Substitutions in a nanobody designed against a pentapeptide repeat-containing protein

The target was a pentapeptide repeat-containing protein from Chloroflexota.

Target sequence: MTTVLITACGPNYDAINGCEIDAKTKCPKVDLSEAVLIEANLSQGDLSGANLSQTDLSGANLIYTDLREANLTDANLTGADLMGADLRDANLTRTNLTGAGYNKFTQFPEGFDVKEAGMSWNGGTAAK

Starting nanobody, numbered sequentially along the chain: QVQLVESGGGLVQAGGSLRLSCAASGRTSSDLAIGWFRQAQGKEREFVATIFLSDGRTYYTNSVKGRFTISRDDATNTVYLQMNSLKPEDTAIYYCAAMEPRRYVIVSRAELYDYWGQGTQVTVSS

The predicted pose of the binder on its target:
């Protein structure tokens, strides 16, 4: 038992404020404000209603992540991958989305302009 | 272990400038994050700014953005906090602190900093 436990001692998860920073994480309404999450894998996660204000998510994998109602005010999402992410009702005030990827499944708050934000179409064809 | 020595505190009039220095010695890794916290009388210690030595990334609390600049001199293992446009509410003891490398972190959480200086007083008179 003890010998095998060393290699089977759970995955090497990083957790911040009780939220495991990994794919398919379940952290609705979590406070991750001001966190440094550069290149974090949060794909398929539930971050609905989370406070992500002033968070550095540059290069993060947010594919199919639930970000509905999240506060992303002043967050850095440069180069993040938001294909299939759900950003409906998210607060994107002064969010840096330069170079962030999106596709036809990505859902944005009403009135959001992906071209003005400098986002990159990532659907494998020329942007339309 | 890491030892941190602050200098540069003092009395300054509102609108003035000061530069704080934090010299790091001992085990000094290029992976440390080194930053500044401050504590005003009767208040909790609060985050000011941090720089990651690995790549030079900087992070600031909102109340100092545009007025304070954190920087480093790798040759001397010294981190600086240039404080411009000082206000009376900037009056505090300023502490240099260092954090071991972490993959993900909230840089404003003082409990994550393993090494602390003794503090230097900054007083901004009106």

All structures and effects on binding described here were computed, and none was measured experimentally.

Design 1 introduced R57→Y and Y59→S into the nanobody's CDR2 and was predicted to bind much worse than the starting sequence. R57 had rested against target I38, while Y59 had contacted target V36 and D56 and formed a hydrogen bond with the latter. Serine is probably too short to replace that ring and its hydroxyl, but the variant could not be placed reliably on the target, leaving the cause uncertain.

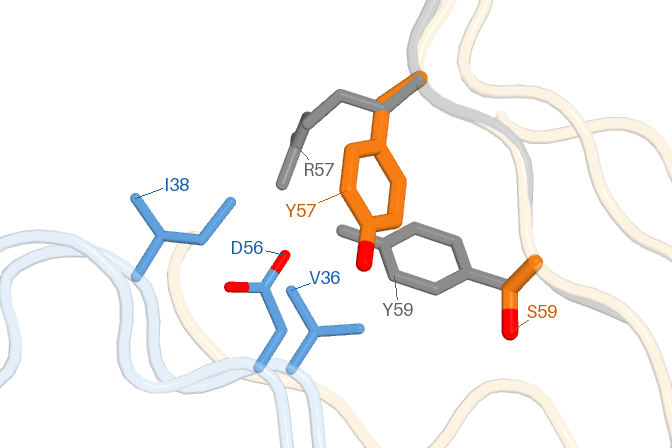
R57→Y and Y59→S overlaid on the earlier pose near target V36, I38 and D56, with old side chains gray, new ones orange and target residues blue. Dashes in these pictures mark polar contacts in a single prediction; only those that persist from model to model count as bonds in the text.

Design 2, with P101→F and V107→F in CDR3, was predicted to bind much better than the starting sequence. V107 had only grazed target E34 and V36, whereas F107 lay against E34 and A35 and formed a backbone-to-backbone hydrogen bond with E34. Neighboring nanobody S108 also fitted more closely against E34, although a salt bridge from nanobody R103 to target D14 and a hydrogen bond from framework N62 to target Q54 were lost. Position 101 made no lasting contact with either side chain, so the larger ring at 107 was the likelier source of the gain. Both substitutions were carried forward.

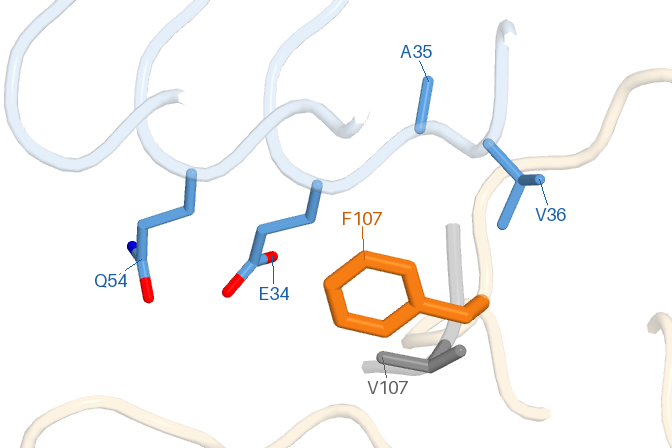
V107→F beside target E34, A35, V36 and Q54.

Design 3 combined the reversion F107→V with E111→D in CDR3, and predicted binding was much worse than for design 2. Valine again barely reached target E34 and V36, the backbone hydrogen bond to E34 disappeared, and nanobody F52 lost contact with V36. Position 111 stayed clear of the target, which suggested that the ring at 107 helped seat the loop.

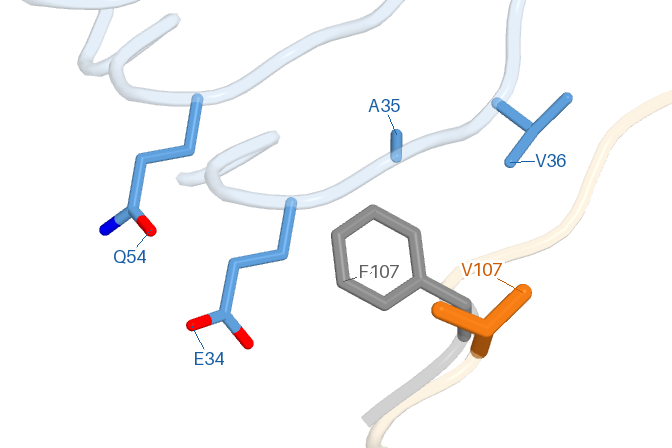
F107→V with target E34, A35, V36 and Q54.

Design 4 added S108→D and E111→D to design 2 and was expected to bind much worse. S108 had sat against target E34 and formed a hydrogen bond with it. Aspartate would put a negative charge beside that glutamate, making repulsion plausible, but no dependable model of the complex was obtained to support this.

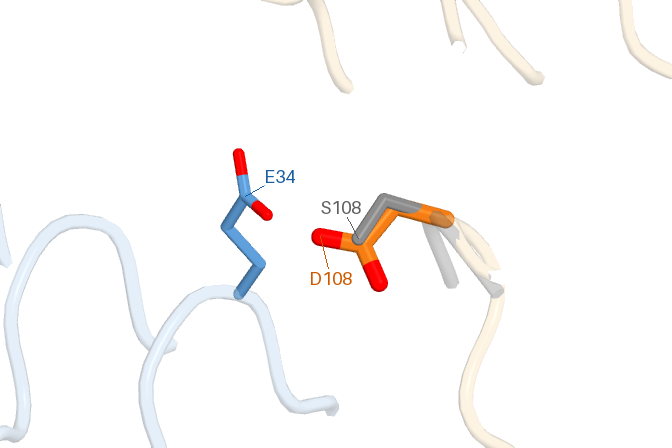
S108→D overlaid on the earlier pose next to target E34.

With I106→V and L112→F in CDR3, design 5 was predicted to bind better than design 2. I106 had contacted only target I16, while the smaller V106 also reached E34 and A35, perhaps because one carbon fewer let the loop settle closer. L112 had brushed target L5, and F112 made no persistent contact. Elsewhere in the nanobody, R102 gained contact with target Y13, while F107 lost A35 and N62 lost Q54. The individual effects of the substitutions were not separated, and this became the best design so far.

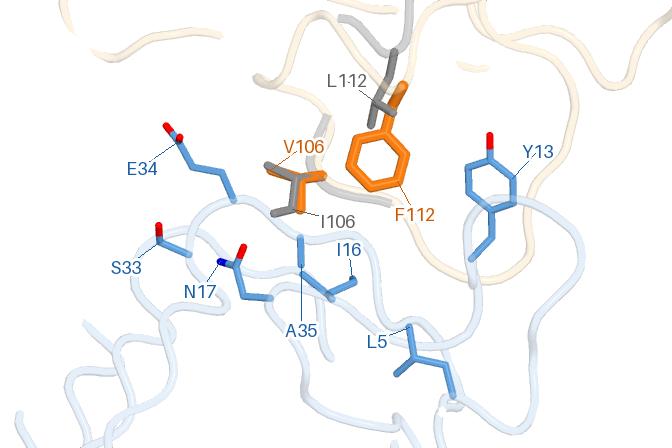
I106→V and L112→F with target L5, Y13, I16, N17, S33, E34 and A35.

Design 6 made F107→L and S108→G in design 5, and was predicted to bind much worse. Leucine kept the backbone hydrogen bond to target E34 and the contact with V36, but no longer lay against E34 as the ring had. Glycine, lacking a hydroxyl, gave up the hydrogen bond from position 108 and scarcely met E34. Both substitutions thus loosened the fit around the same glutamate, and either could have contributed.

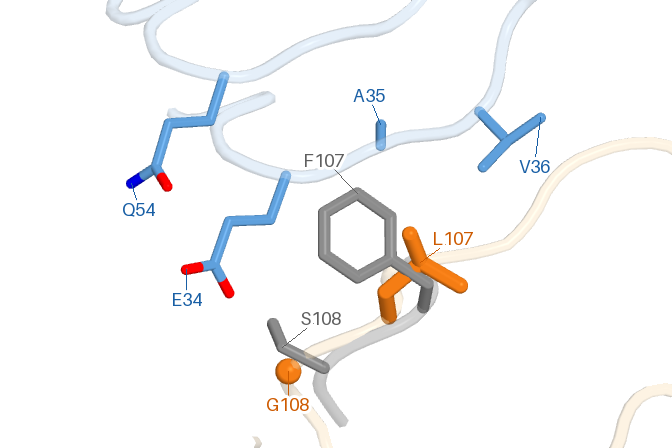
F107→L and S108→G near target E34, A35, V36 and Q54.

R57→S and F107→Y, in design 7, left predicted binding about the same as for design 5, which was retained. Tyrosine preserved the ring's interactions with target E34 and V36, reached A35, and added a hydrogen bond to the backbone of Q54. Meanwhile, S57 lost the contact with target I38, and nanobody V106 lost A35. Both substitutions may have been nearly neutral, or a gain at one may have offset a loss at the other.

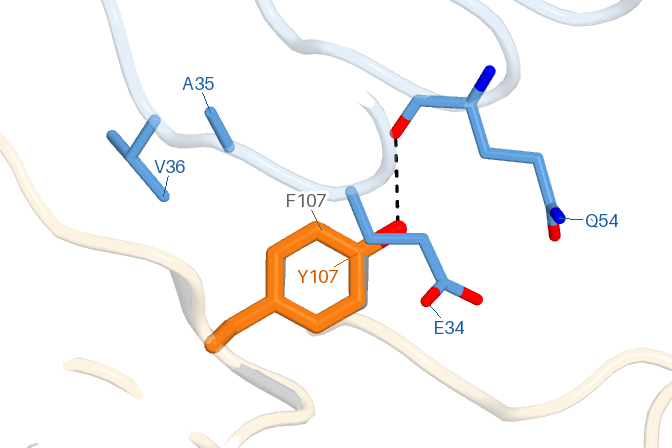
F107→Y alongside target E34, A35, V36 and Q54.

Design 8 paired F107→V with E111→S and was modelled as binding much worse than the best design so far. V107 held the backbone hydrogen bond to target E34 but lost the close fit against E34 and V36, and nanobody R102 parted from target Y13. Position 111 again had no stable contact. The backbone bond alone therefore seemed insufficient without a large side chain at 107.

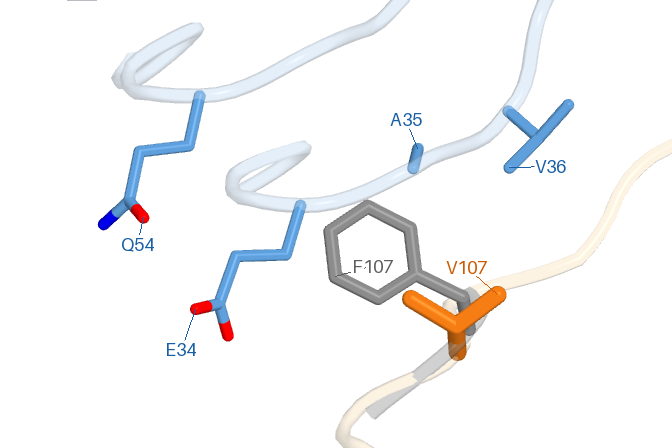
F107→V next to target E34, A35, V36 and Q54.

For design 9, carrying R57→Y and F107→V, the prediction was much worse binding than for design 5. Y57 kept the contact with target I38, extended to V36 and D56, and formed a hydrogen bond with D56. However, nanobody Y59 lost those same interactions with V36 and D56 and bonded to the backbone of target Q54 instead, so one tyrosine largely replaced the other. V107 touched only V36 and lacked the backbone bond to E34, a loss that the rearranged CDR2 apparently could not offset.

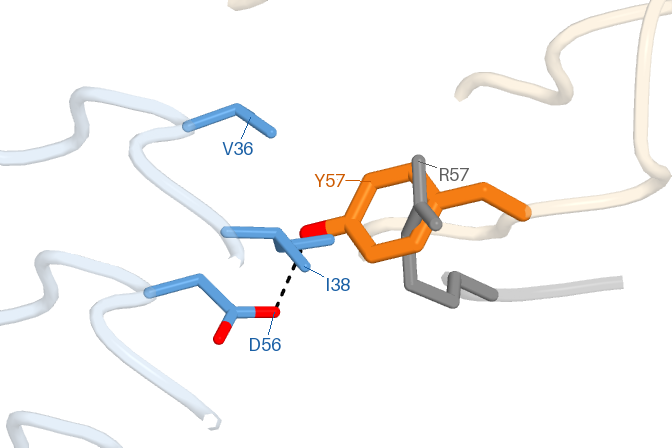
R57→Y with target V36, I38 and D56.

Design 10 contained the CDR3 substitutions R102→S and F107→L and was predicted to bind much worse than design 5. The long side chain of R102 had lain against target Y13, which serine would be unlikely to reach, and leucine removed the flat ring beside E34 and V36. The position of the variant on the target was too uncertain to show which contacts survived.

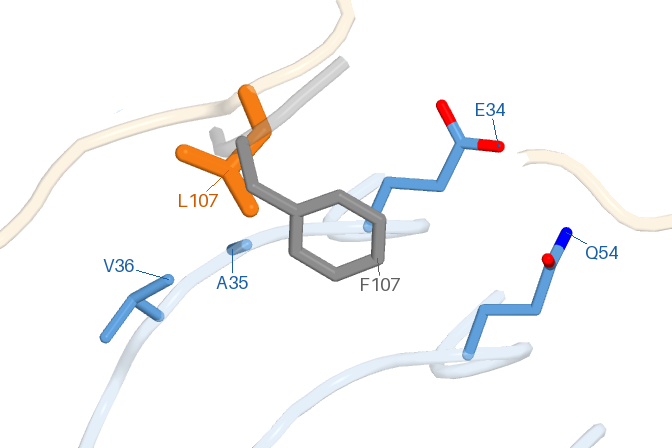
F107→L in the region of target E34, A35, V36 and Q54.

In design 11, Y104→N and V106→L in CDR3 led to much worse predicted binding than in the best design so far. Y104 had covered a nonpolar patch formed by target I16, I21, L37 and A40. The smaller, polar asparagine lost A40 and probably suited the rest less well, despite a new backbone hydrogen bond with V36. L106 kept target I16 and A35 but lost E34, and nanobody R109 lost its hydrogen bond to target N17. A new salt bridge between nanobody R57 and target D56 did not appear to compensate.

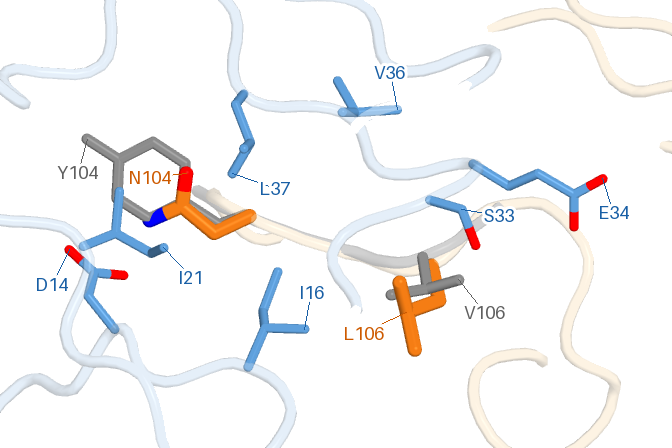
Y104→N and V106→L among target D14, I16, I21, S33, E34, V36 and L37.

Design 12, bearing Y104→F and F107→V, was expected to bind much worse than design 5. F104 remained on target I21, L37 and A40, exchanging I16 for D14. V107 lost the backbone bond to target E34 and only skimmed E34 and V36, while nanobody R102 lost target Y13. Because every variant that reintroduced V107 had a similar outcome, this design said little about the value of the Y104 hydroxyl.

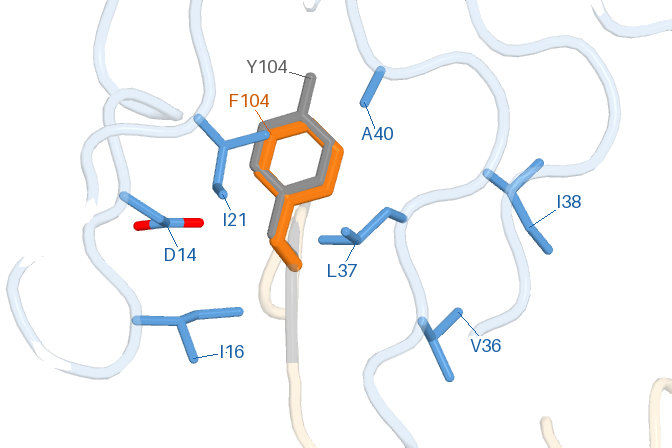
Y104→F with target D14, I16, I21, V36, L37, I38 and A40.

Design 13 introduced F107→H and S108→P, and its predicted binding was much worse than that of design 5. The original residues had both contacted target E34 and formed hydrogen bonds with it. Histidine offers a smaller, more polar ring, and proline removes the serine hydroxyl and constrains the backbone. Either might have disturbed this stretch of CDR3, but the modelled complex was too unreliable to tell.

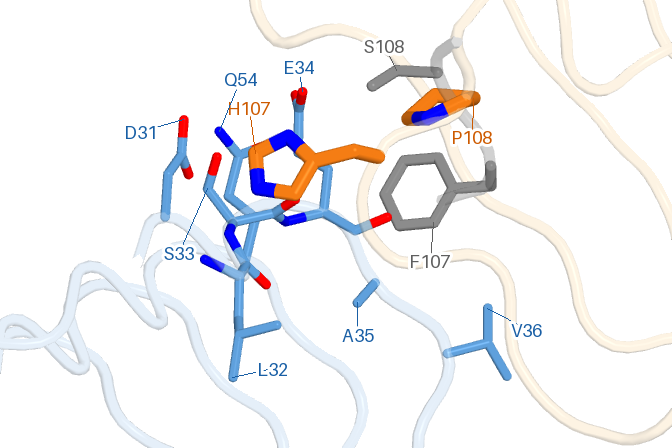
F107→H and S108→P overlaid on the earlier pose near target D31, L32, S33, E34, A35, V36 and Q54.

With V106→T and R109→Y in CDR3, design 14 was predicted to bind worse than the best design so far. Threonine resembles valine in shape but replaces a methyl group with a hydroxyl, and it kept only target E34, losing the nonpolar I16 and A35. Y109 formed a hydrogen bond with target N17, as R109 had, and nanobody Y104 gained contact with target D14. Added polarity at 106 was the more evident explanation, although an effect of removing the arginine could not be excluded.

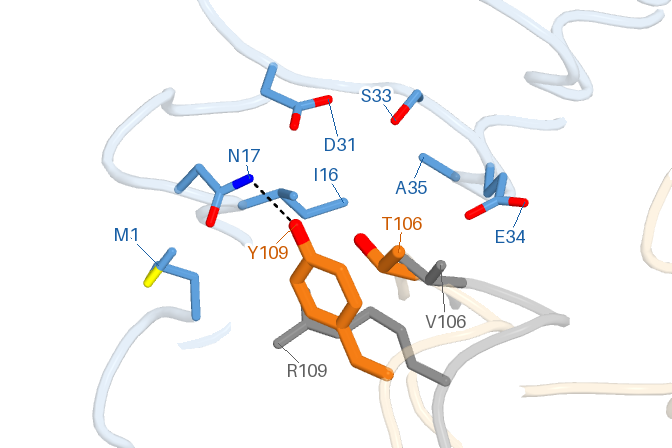
V106→T and R109→Y with target M1, I16, N17, D31, S33, E34 and A35.

Design 15 combined Y104→H with F107→Q and was computed to bind much worse than design 5. Y104 had covered target I16, I21, L37 and A40, and F107 had rested on E34 and V36. Smaller, polar replacements would be expected to bury these surfaces less favorably, though no trustworthy binding geometry emerged from which to read the new contacts.

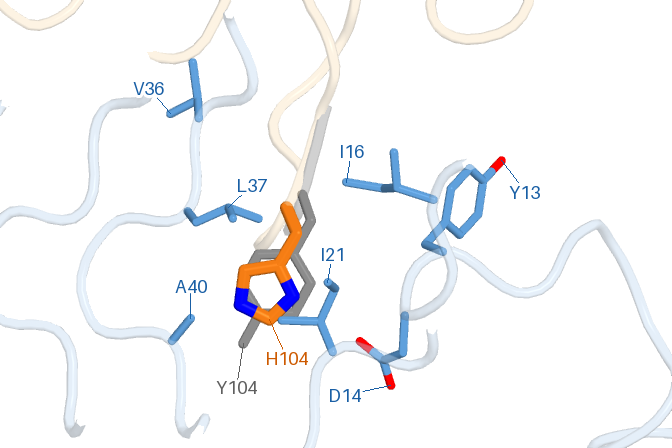
Y104→H near target Y13, D14, I16, I21, V36, L37 and A40.

Design 16 carried R102→Y and R109→T, and was predicted to bind much worse than design 5. Neither new residue held a consistent contact, so the interactions with target Y13 and N17 were both lost, although nanobody R103 regained its salt bridge to target D14. Threonine was probably too short to reach N17 as arginine and tyrosine had. Removing two positive charges may also have weakened attraction to this acidic surface.

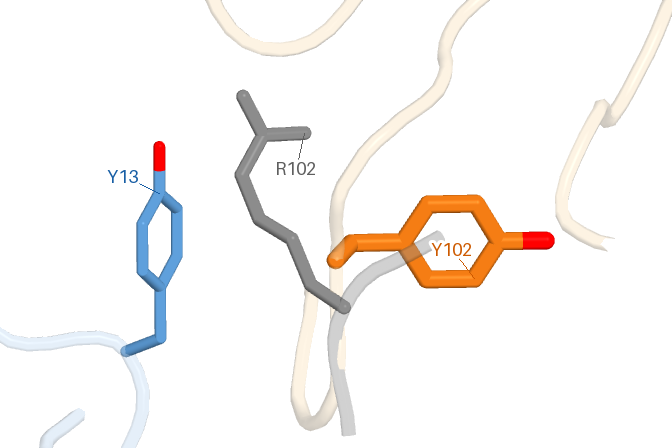
R102→Y beside target Y13.

Design 5 was the best overall. It carried P101→F, I106→V, V107→F and L112→F, had a confidently modelled interface, and was predicted to bind much better than the starting nanobody.

Final sequence: QVQLVESGGGLVQAGGSLRLSCAASGRTSSDLAIGWFRQAQGKEREFVATIFLSDGRTYYTNSVKGRFTISRDDATNTVYLQMNSLKPEDTAIYYCAAMEFRRYVVFSRAEFYDYWGQGTQVTVSS

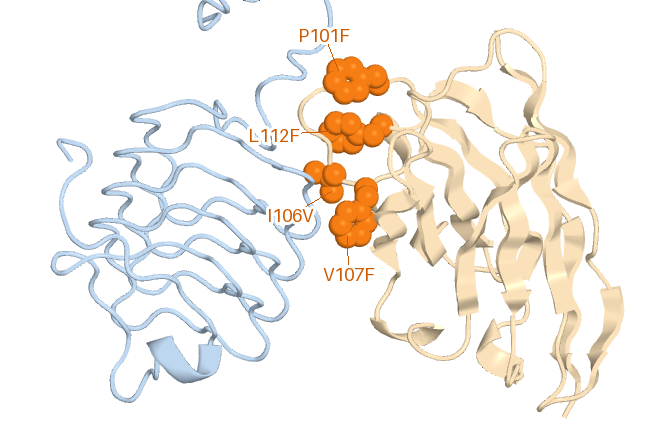
The final complex, with the target pale blue, the nanobody pale orange and side chains that differ from the start shown as orange spheres.

Taken together, the predictions favored a CDR3 lying along target E34, A35 and V36, held by backbone hydrogen bonds from nanobody V105 to V36 and from F107 to E34. They favored a large aromatic side chain at nanobody position 107, phenylalanine or possibly tyrosine, and a compact nonpolar valine at 106 against target I16, E34 and A35. The preferred design also kept Y104 over the nonpolar patch of target I16, I21, L37 and A40, a small hydrogen-bonding serine at 108 for target E34, and long arginines at 102 and 109 reaching target Y13 and N17. In CDR2, F52 and Y59 covered target V36 and Y59 bonded to D56, while the contact of R57 with I38 appeared more dispensable.

The predictions disfavored aliphatic or smaller polar residues at nanobody position 107, polar replacements at 104 and 106, aspartate, glycine or proline at 108, and short side chains at 59, 102 and 109. Because substitutions were always made in pairs, these preferences were inferences, best supported at position 107, where the pattern recurred with different partners.